Designing a nanobody against a Bradyrhizobium PepSY domain-containing protein

The target is a PepSY domain-containing protein from Bradyrhizobium: MRVTAVAMLISTAASAATVAREDDRERRDAVRRAVEAGDVLPLSQILPRLRGRVAGDVTGIDVERQRGRWRYEFRVIGRDGRVREVYVDARSGEIERIEEK

The starting nanobody, numbered sequentially along its chain: QVQLVESGGGLVQPGGSLRLSCAASGSDFIILGSGWYRQAPGKQRELVAHISYNGNTNYADSVKGRFTISRDNAKNTVYLQMNSLKPEDTAVYYCNEMYAYSAGPAPYGSLDGTSWGQGTQVTVSS

Folding the sequences together gives this model.
């Protein structure tokens, strides 16, 4: 899941690599600002909460913005080999949904 | 980016012991899982031991009961204690870390990444 960023359109004929780097910077800046503003809890506060509430090992982490809210998406593999996607509200740290795959 | 420094390899007699270390360094990261792999000449790299964020361990059948993986979170270091070493354990040992950025800038699309060490030689010979 990709962080949605406000892409700044480049009026000059920039290379694809240059445009991609600017998009990545804006996405990173948006997440950083959200953590600084208290709209996103850092992973250091979220991961320990999952350890006590979701069985399995985290194997992937994405962050996204959905309907104006920040959400962490965790891929978790249980001991039975089943994959779950765990969606966490990034501001509160509460588990919103768990989907079996 | 997370950098890995391996140490502890060497030459040891059969029945001896070695302790491998893999220290992770970098800015604002959390280790999601750590593993030791080995590769002997002419063979494919194989998993030796893995420890997850939650402390769950997994071992190759060939090392169960002889090797122990552990982690010191304060030092961001994973260890492989190798006891009762056999000539068959001779290989280059690699550490592998899966990590996530804690709160800073993240790679496009995801917050996790993987790093490998450069390898450390373990030789078990008379």
């Amino acid at each position: 899941m990709r962080v949605t960023a406000v892409a700044m359109l480049i009026s000059t004929a920039a290379s694809a690599a240059t445009v991609a780097r600017e998009d990545d910077r804006e996405r990173r800046d948006a997440v950083r600002r959200a953590v600084e503003a208290g709209d996103v809890l850092p992973l250091s506060q979220i991961l320990p909460r999952l350890r006590g509430r979701v069985a399995g090992d985290v194997t992937g982490i994405d962050v996204e913005r959905q309907r104006g809210r920040w959400r962490y998406e965790f891929r978790v593999i249980g001991r039975d080999g089943r994959v779950r996607e765990v969606y966490v509200d990034a501001r509160s740290g509460e588990i919103e949904r768990i989907e079996e795959k | 980016q997370v950098q890995l420094v391996e140490s502890g390899g060497g030459l040891v007699q059969p029945g001896g012991s070695l302790r491998l270390s893999c220290a992770a360094s970098g800015s604002d990261f959390i280790i999601l899982g750590s593993g030791w792999y080995r590769q002997a000449p002419g063979k494919q790299r194989e998993l030796v031991a893995h420890i997850s964020y939650n402390g769950n361990t997994n071992y190759a059948d060939s090392v169960k009961g002889r090797f122990t993986i552990s982690r010191d979170n304060a030092k961001n270091t994973v260890y492989l204690q190798m006891n009762s070493l056999k000539p068959e354990d001779t290989a280059v040992y690699y550490c592998n870390e899966m990590y996530a950025y804690s709160a800073g800038p993240a790679p496009y699309g995801s917050l996790d990444g993987t790093s490998w060490g450069q390898g450390t030689q373990v030789t078990v010979s008379s």

All structures and binding outcomes here are computed predictions; none is measured.

Round 1 makes the swap S102→A in the binder's CDR3, and predicted affinity is maintained relative to the starting design, which remains the running best. Both serine and alanine form a backbone-to-backbone hydrogen bond with target L43. Such a bond needs no side-chain hydroxyl, which probably explains the tolerance.

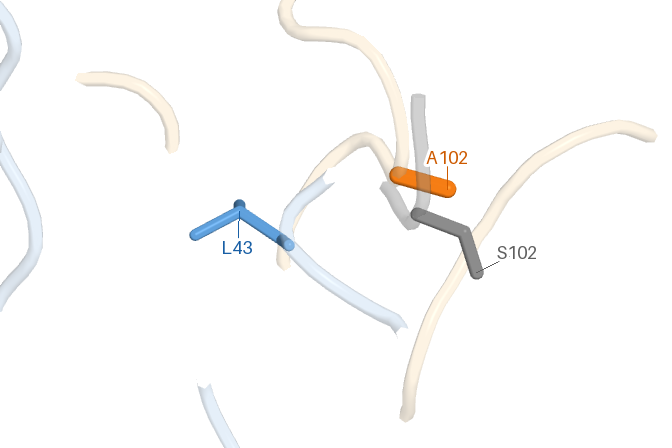
S102→A beside target L43, with the old side chain in gray, the new one in orange and the target in blue. Only one of the repeated predictions is pictured each time, with dashes for its possible hydrogen bonds; the discussion ignores those that don't recur across predictions.

In round 2, predicted binding strength for the CDR3 variant A103→S/L111→V is lower than for the running best. Binder A103 originally rests against target P42, while binder L111 lies against target I61, V63 and Y72 and pairs its backbone with I61. The variant cannot be placed reliably on the target and is dropped. The shorter valine may reach that hydrophobic patch less well, but either swap could be responsible.

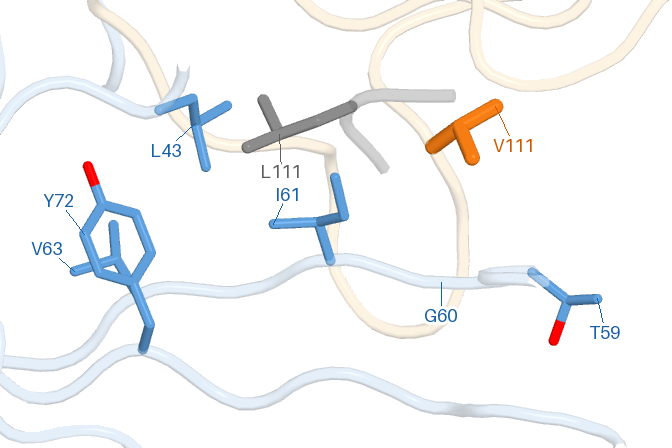
L111→V with target residues including I61, V63 and Y72.

Round 3 tries D112→S in CDR3, which leaves the modelled association about where the running best has it. Serine keeps the hydrogen bond to the backbone of target I61 and removes a negative charge near target D62. Relieving that repulsion brings no evident net gain, and the binder keeps D112.

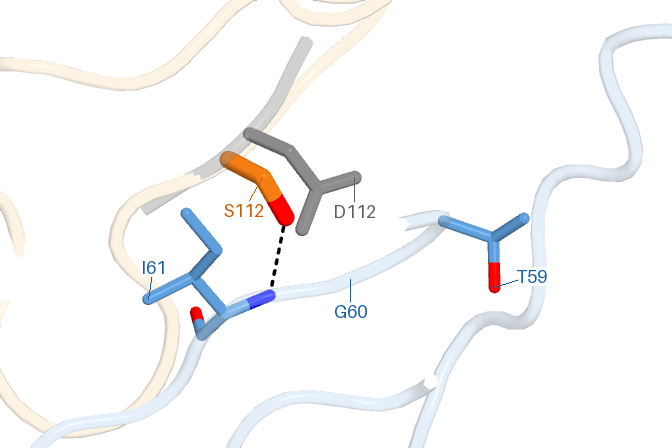
D112→S beside target T59, G60 and I61.

With N56→G in round 4, computed binding comes out weaker than for the running best. This CDR2 asparagine only grazes target D57 and R79, so its contacts do not readily explain the loss. Glycine may make the loop too flexible, but the variant has no dependable bound arrangement to inspect. The asparagine stays.

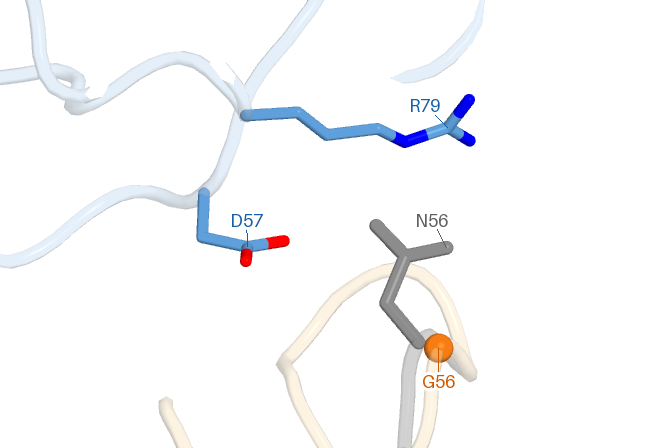
N56→G laid onto the earlier design's pose, near target D57 and R79.

In round 5, the I30→V/G109→W variant is predicted to underperform the running best. Binder I30, in CDR1, sits against target L43, S44 and L47, while binder G109, in CDR3, just brushes target D62. How the variant docks is uncertain. Valine trims a hydrophobic contact and tryptophan adds bulk where there may be little room, but their effects cannot be separated, and neither is kept.

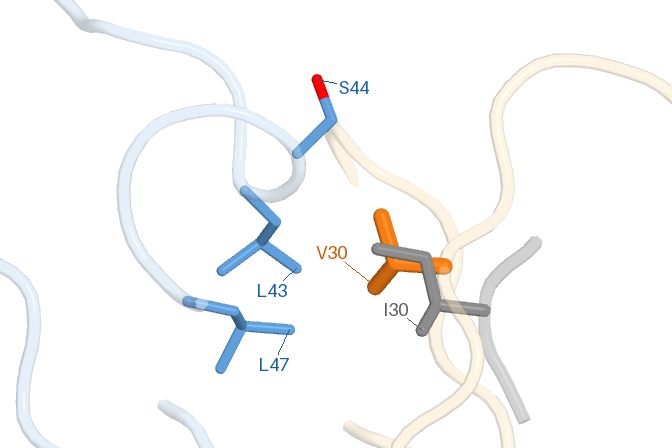
I30→V beside target L43, S44 and L47.

Round 6 brings S52→D in CDR2, and predicted affinity decreases from the running best. The serine nestles against target D57 and hydrogen-bonds to it. Aspartate would set one negative charge against another, a plausible reason why no convincing complex emerges. The binder retains its serine.

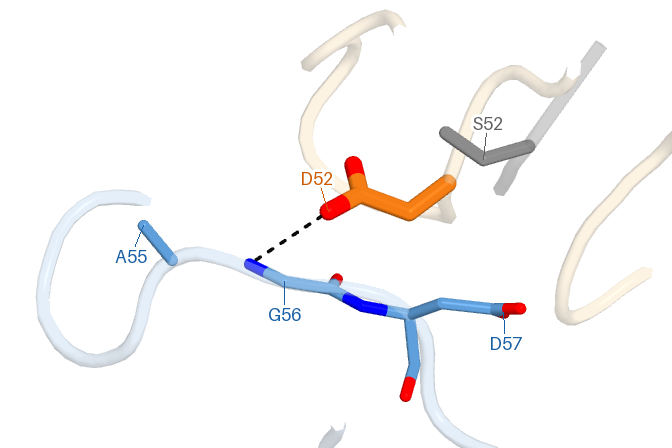
S52→D beside target A55, G56 and D57.

In round 7, modelled binding strength for the Y53→A variant is lower than for the running best. This CDR2 tyrosine leans on target L47 and R51, offering a broad ring to the leucine and the long arginine side chain. Alanine probably cannot cover that surface, though its placement is unresolved. The swap is discarded.

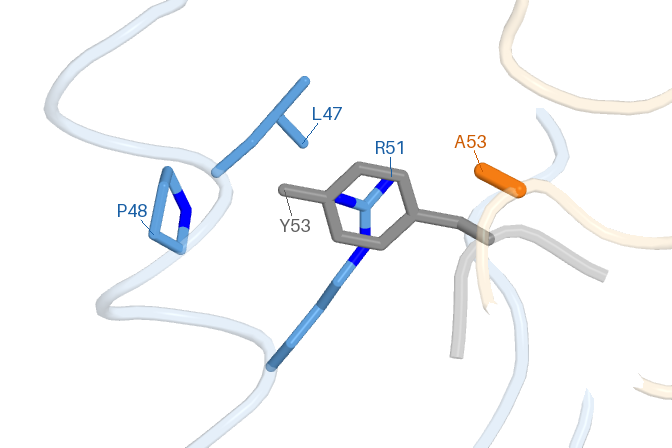
Y53→A beside target L47, P48 and R51.

Round 8 tries N54→Y in CDR2, which greatly strengthens the predicted association relative to the running best. The asparagine lies against target R51 and hydrogen-bonds to the backbone of target G56. Tyrosine gives up that bond, makes one to the backbone of target L47, and presses against both L47 and R51, while its own backbone hydrogen-bonds to R51. The gain plausibly comes from a side chain that covers nonpolar surface and also carries a far-reaching hydroxyl. This variant becomes the running best.

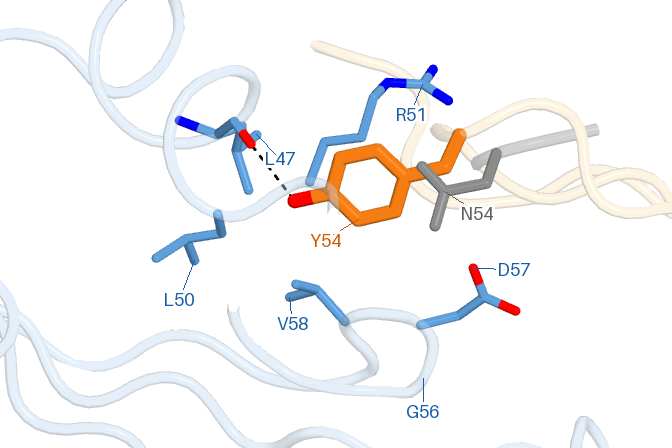
N54→Y with target residues including L47, R51 and G56.

With Y54→D in round 9, computed binding comes out far weaker than for the new running best. The ring that engages target L47 and R51 is gone, and the binder finds no well-defined position. Aspartate could in principle pair with the arginine, but that possibility apparently cannot replace the tyrosine's packing and reach. The tyrosine stays.

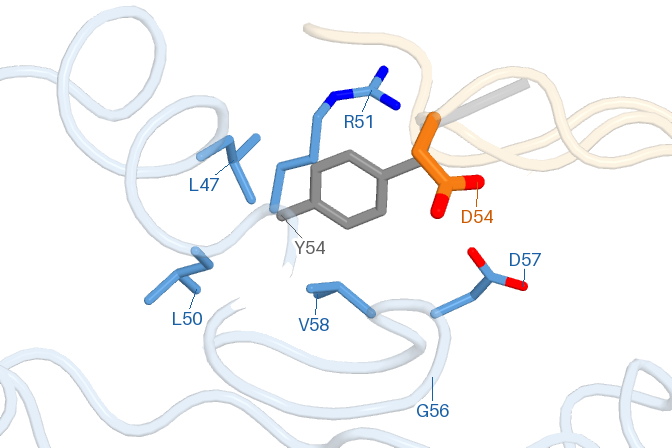
Y54→D laid onto the earlier design's pose, near target L47, L50 and R51.

Round 10 returns to Y53→A, and the variant's predicted binding falls far short of the running best. Binder Y53 now contacts only target L47, yet removing its ring again leaves the docking uncertain. The neighbouring binder Y54 does not seem to make it redundant, and both tyrosines are retained.

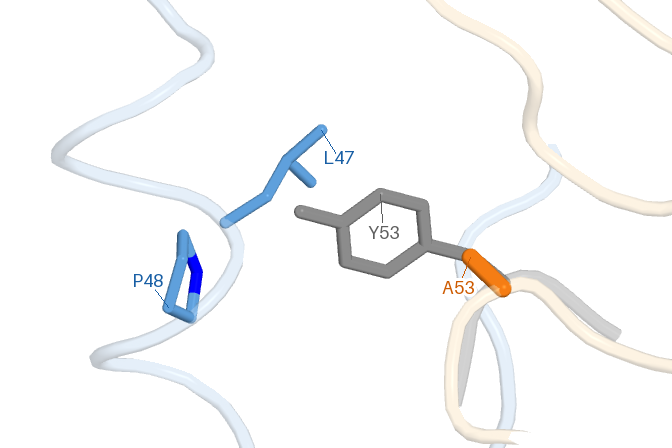
Y53→A laid onto the earlier design's pose, near target L47 and P48.

Following G55→D in round 11, predicted affinity increases over the running best. This CDR2 glycine has no consistent contact with the target, whereas aspartate makes glancing contact with target R51. Attraction between opposite charges may help, as may a less flexible loop, but so light a contact cannot settle the cause. The swap is carried forward.

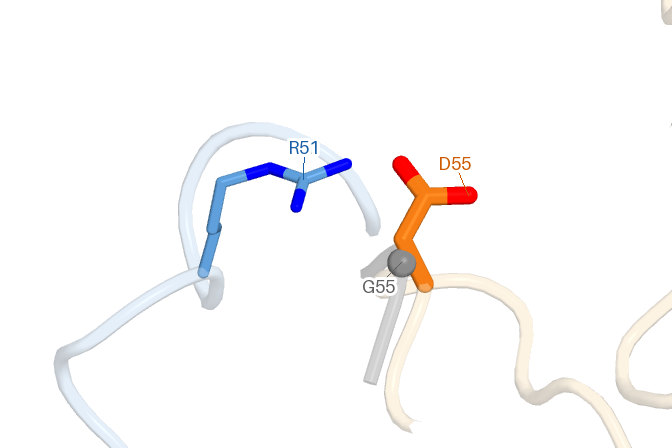
G55→D beside target R51.

In round 12, expected binding strength for the Y54→D variant is far lower than for the running best. Here the tyrosine touches target L50 as well as L47 and R51, with its hydrogen bonds intact. The aspartate variant yields no trustworthy complex and is dropped. Beside binder D55, extra negative charge again seems a poor exchange for the ring.

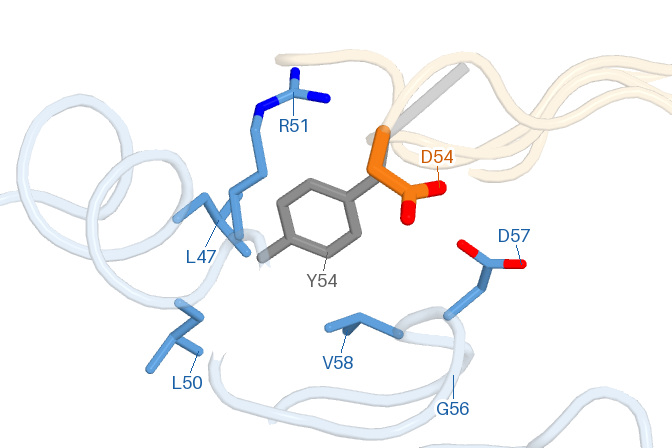
Y54→D overlaid on the earlier design's pose, with target residues including L47, L50 and R51.

Round 13 restores the original residue with Y54→N, which greatly weakens the modelled association relative to the running best. Asparagine recovers its hydrogen bond to the backbone of target G56 but loses the tyrosine's contacts with target L47, L50 and R51. Nearby, binder Y53 regains contact with target R51, binder N56 stops resting on target D57, and the binder's framework R71 comes close to the similarly charged target R51. The loss appears even without an acid at position 54, which points to the value of tyrosine itself. The reversal is not kept.

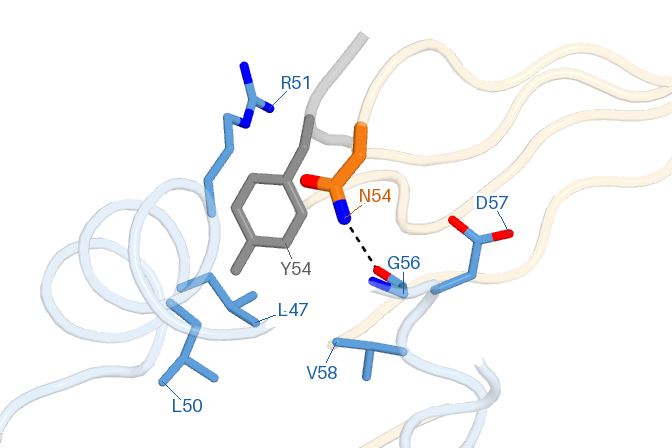
Y54→N with target residues including L47, L50, R51 and G56.

With P107→R in round 14, predicted binding comes out about equal to the running best. This CDR3 proline skims target R28, and arginine skims target D24, R27 and R28. Those marginal contacts involve both negative and positive charges, so a new positive charge may have little to gain. The proline stays.

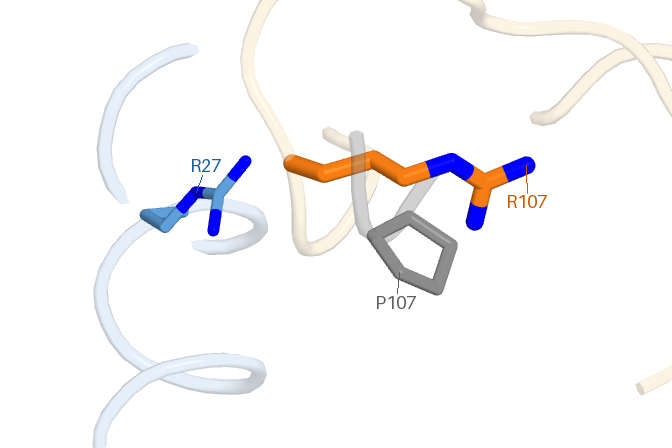
P107→R near target R27, with the old binder laid onto the new pose.

In round 15, the D55→E/P105→I variant is predicted to outperform the running best. Both positions actually lose contact: binder E55 no longer steadily touches target R51, and binder I105, in CDR3, only brushes target R28, where proline sits more closely. Elsewhere, binder A100 gains packing against target I61, binder P107 settles against target D24, and the backbone of binder Y108 hydrogen-bonds to target R27, while binder Y54 loses touch with target L50. Removing a proline may let CDR3 seat itself better, but neither swap is tested alone. Both enter the running best.

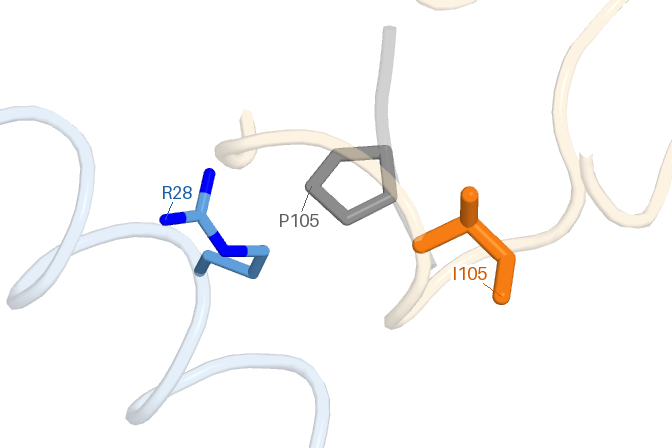
P105→I beside target R28.

Following Y54→D in round 16, computed affinity decreases sharply from this running best. The tyrosine still supplies packing and hydrogen bonds at target L47 and R51, and with aspartate no clear binding mode is found. The added CDR3 contacts apparently cannot compensate, and the swap is rejected.

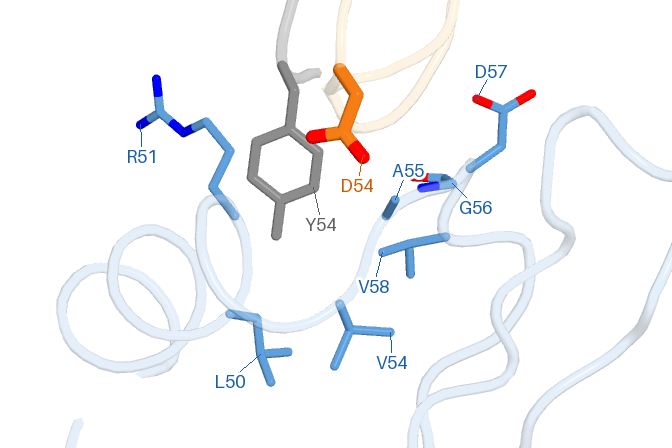
Y54→D with target residues including L50, R51 and G56.

In round 17, predicted binding strength for the Y54→N variant is far lower than for the running best. Asparagine lies against target R51 and bonds to the backbone of target G56, as in the starting design. Touching the arginine therefore seems insufficient without the tyrosine's reach to target L47 and its hydrogen bonds. The running best is unchanged.

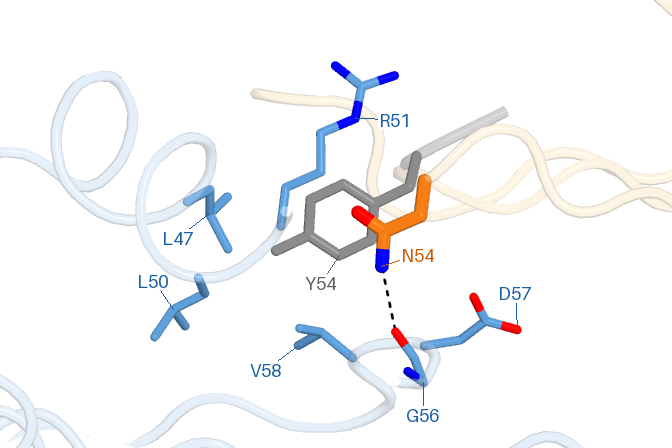
Y54→N with target residues including L47, R51 and G56.

Round 18 combines Y54→D/S102→A, which greatly weakens the predicted association relative to the running best. Binder S102 has no persistent target contact at this stage, whereas binder Y54 engages target L47 and R51. The variant's position on the target is undetermined, and it is dropped. The earlier single swaps make Y54→D the likely cause, since S102→A alone is neutral in the starting design.

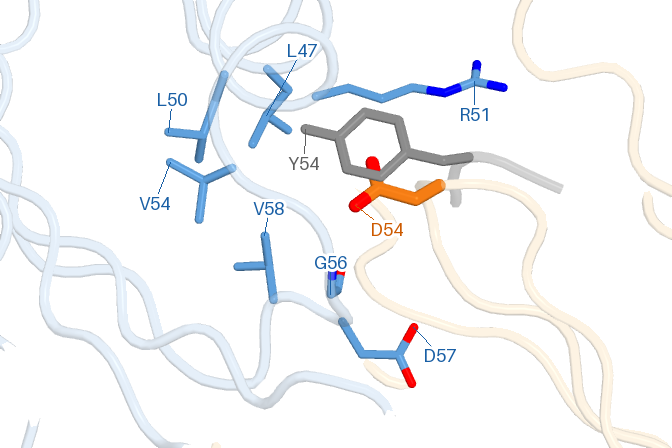
Y54→D with target residues including L47, L50 and R51.

The overall best is the round 15 design, which carries N54→Y/G55→E/P105→I and is predicted to bind far better than the start, with a confidently modelled interface: QVQLVESGGGLVQPGGSLRLSCAASGSDFIILGSGWYRQAPGKQRELVAHISYYENTNYADSVKGRFTISRDNAKNTVYLQMNSLKPEDTAVYYCNEMYAYSAGIAPYGSLDGTSWGQGTQVTVSS

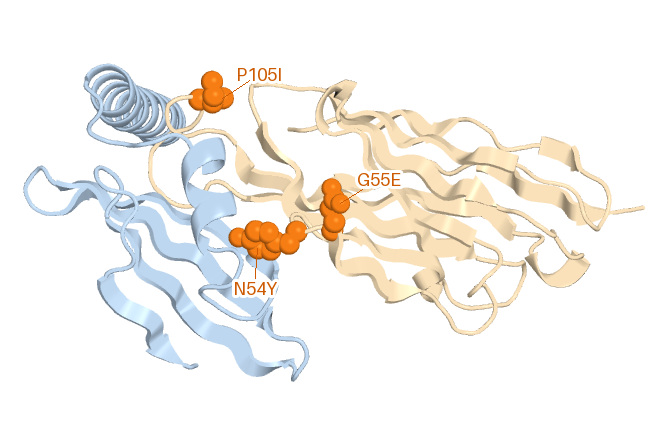
The whole final complex, with the target in pale blue, the binder in pale orange and the side chains that differ from the start as orange spheres.

Against this target, the predictions favor above all a pair of tyrosines in CDR2. Binder Y53 covers target L47, and binder Y54 combines packing with hydrogen bonds at target L47 and R51. Beside them, neutral polar residues suit target D57, which hydrogen-bonds with binder S52 and N56 in the final model. At binder position 55, aspartate is preferred to glycine, while glutamate there and isoleucine at 105 are supported only as a pair.

The rest of the modelled interface relies largely on hydrophobic side chains and backbone pairing, although these positions are not tested singly. Binder I30 meets target L43 and L47, and binder L32, A100 and L111 gather around target I61. Binder Y108 spreads across target R27, V31, V63, R65 and W70, while the backbones of binder G109 and L111 pair with target V63 and I61, respectively.

The predictions disfavor alanine at binder position 53, asparagine or aspartate at 54, aspartate at 52 and glycine at 56, along with the combinations A103→S/L111→V and I30→V/G109→W. The swaps tried at binder positions 102, 107 and 112 make little difference on their own. The favored binder keeps its aromatic rings on the target helix bearing L47 and offers uncharged hydrogen-bond partners to target D57.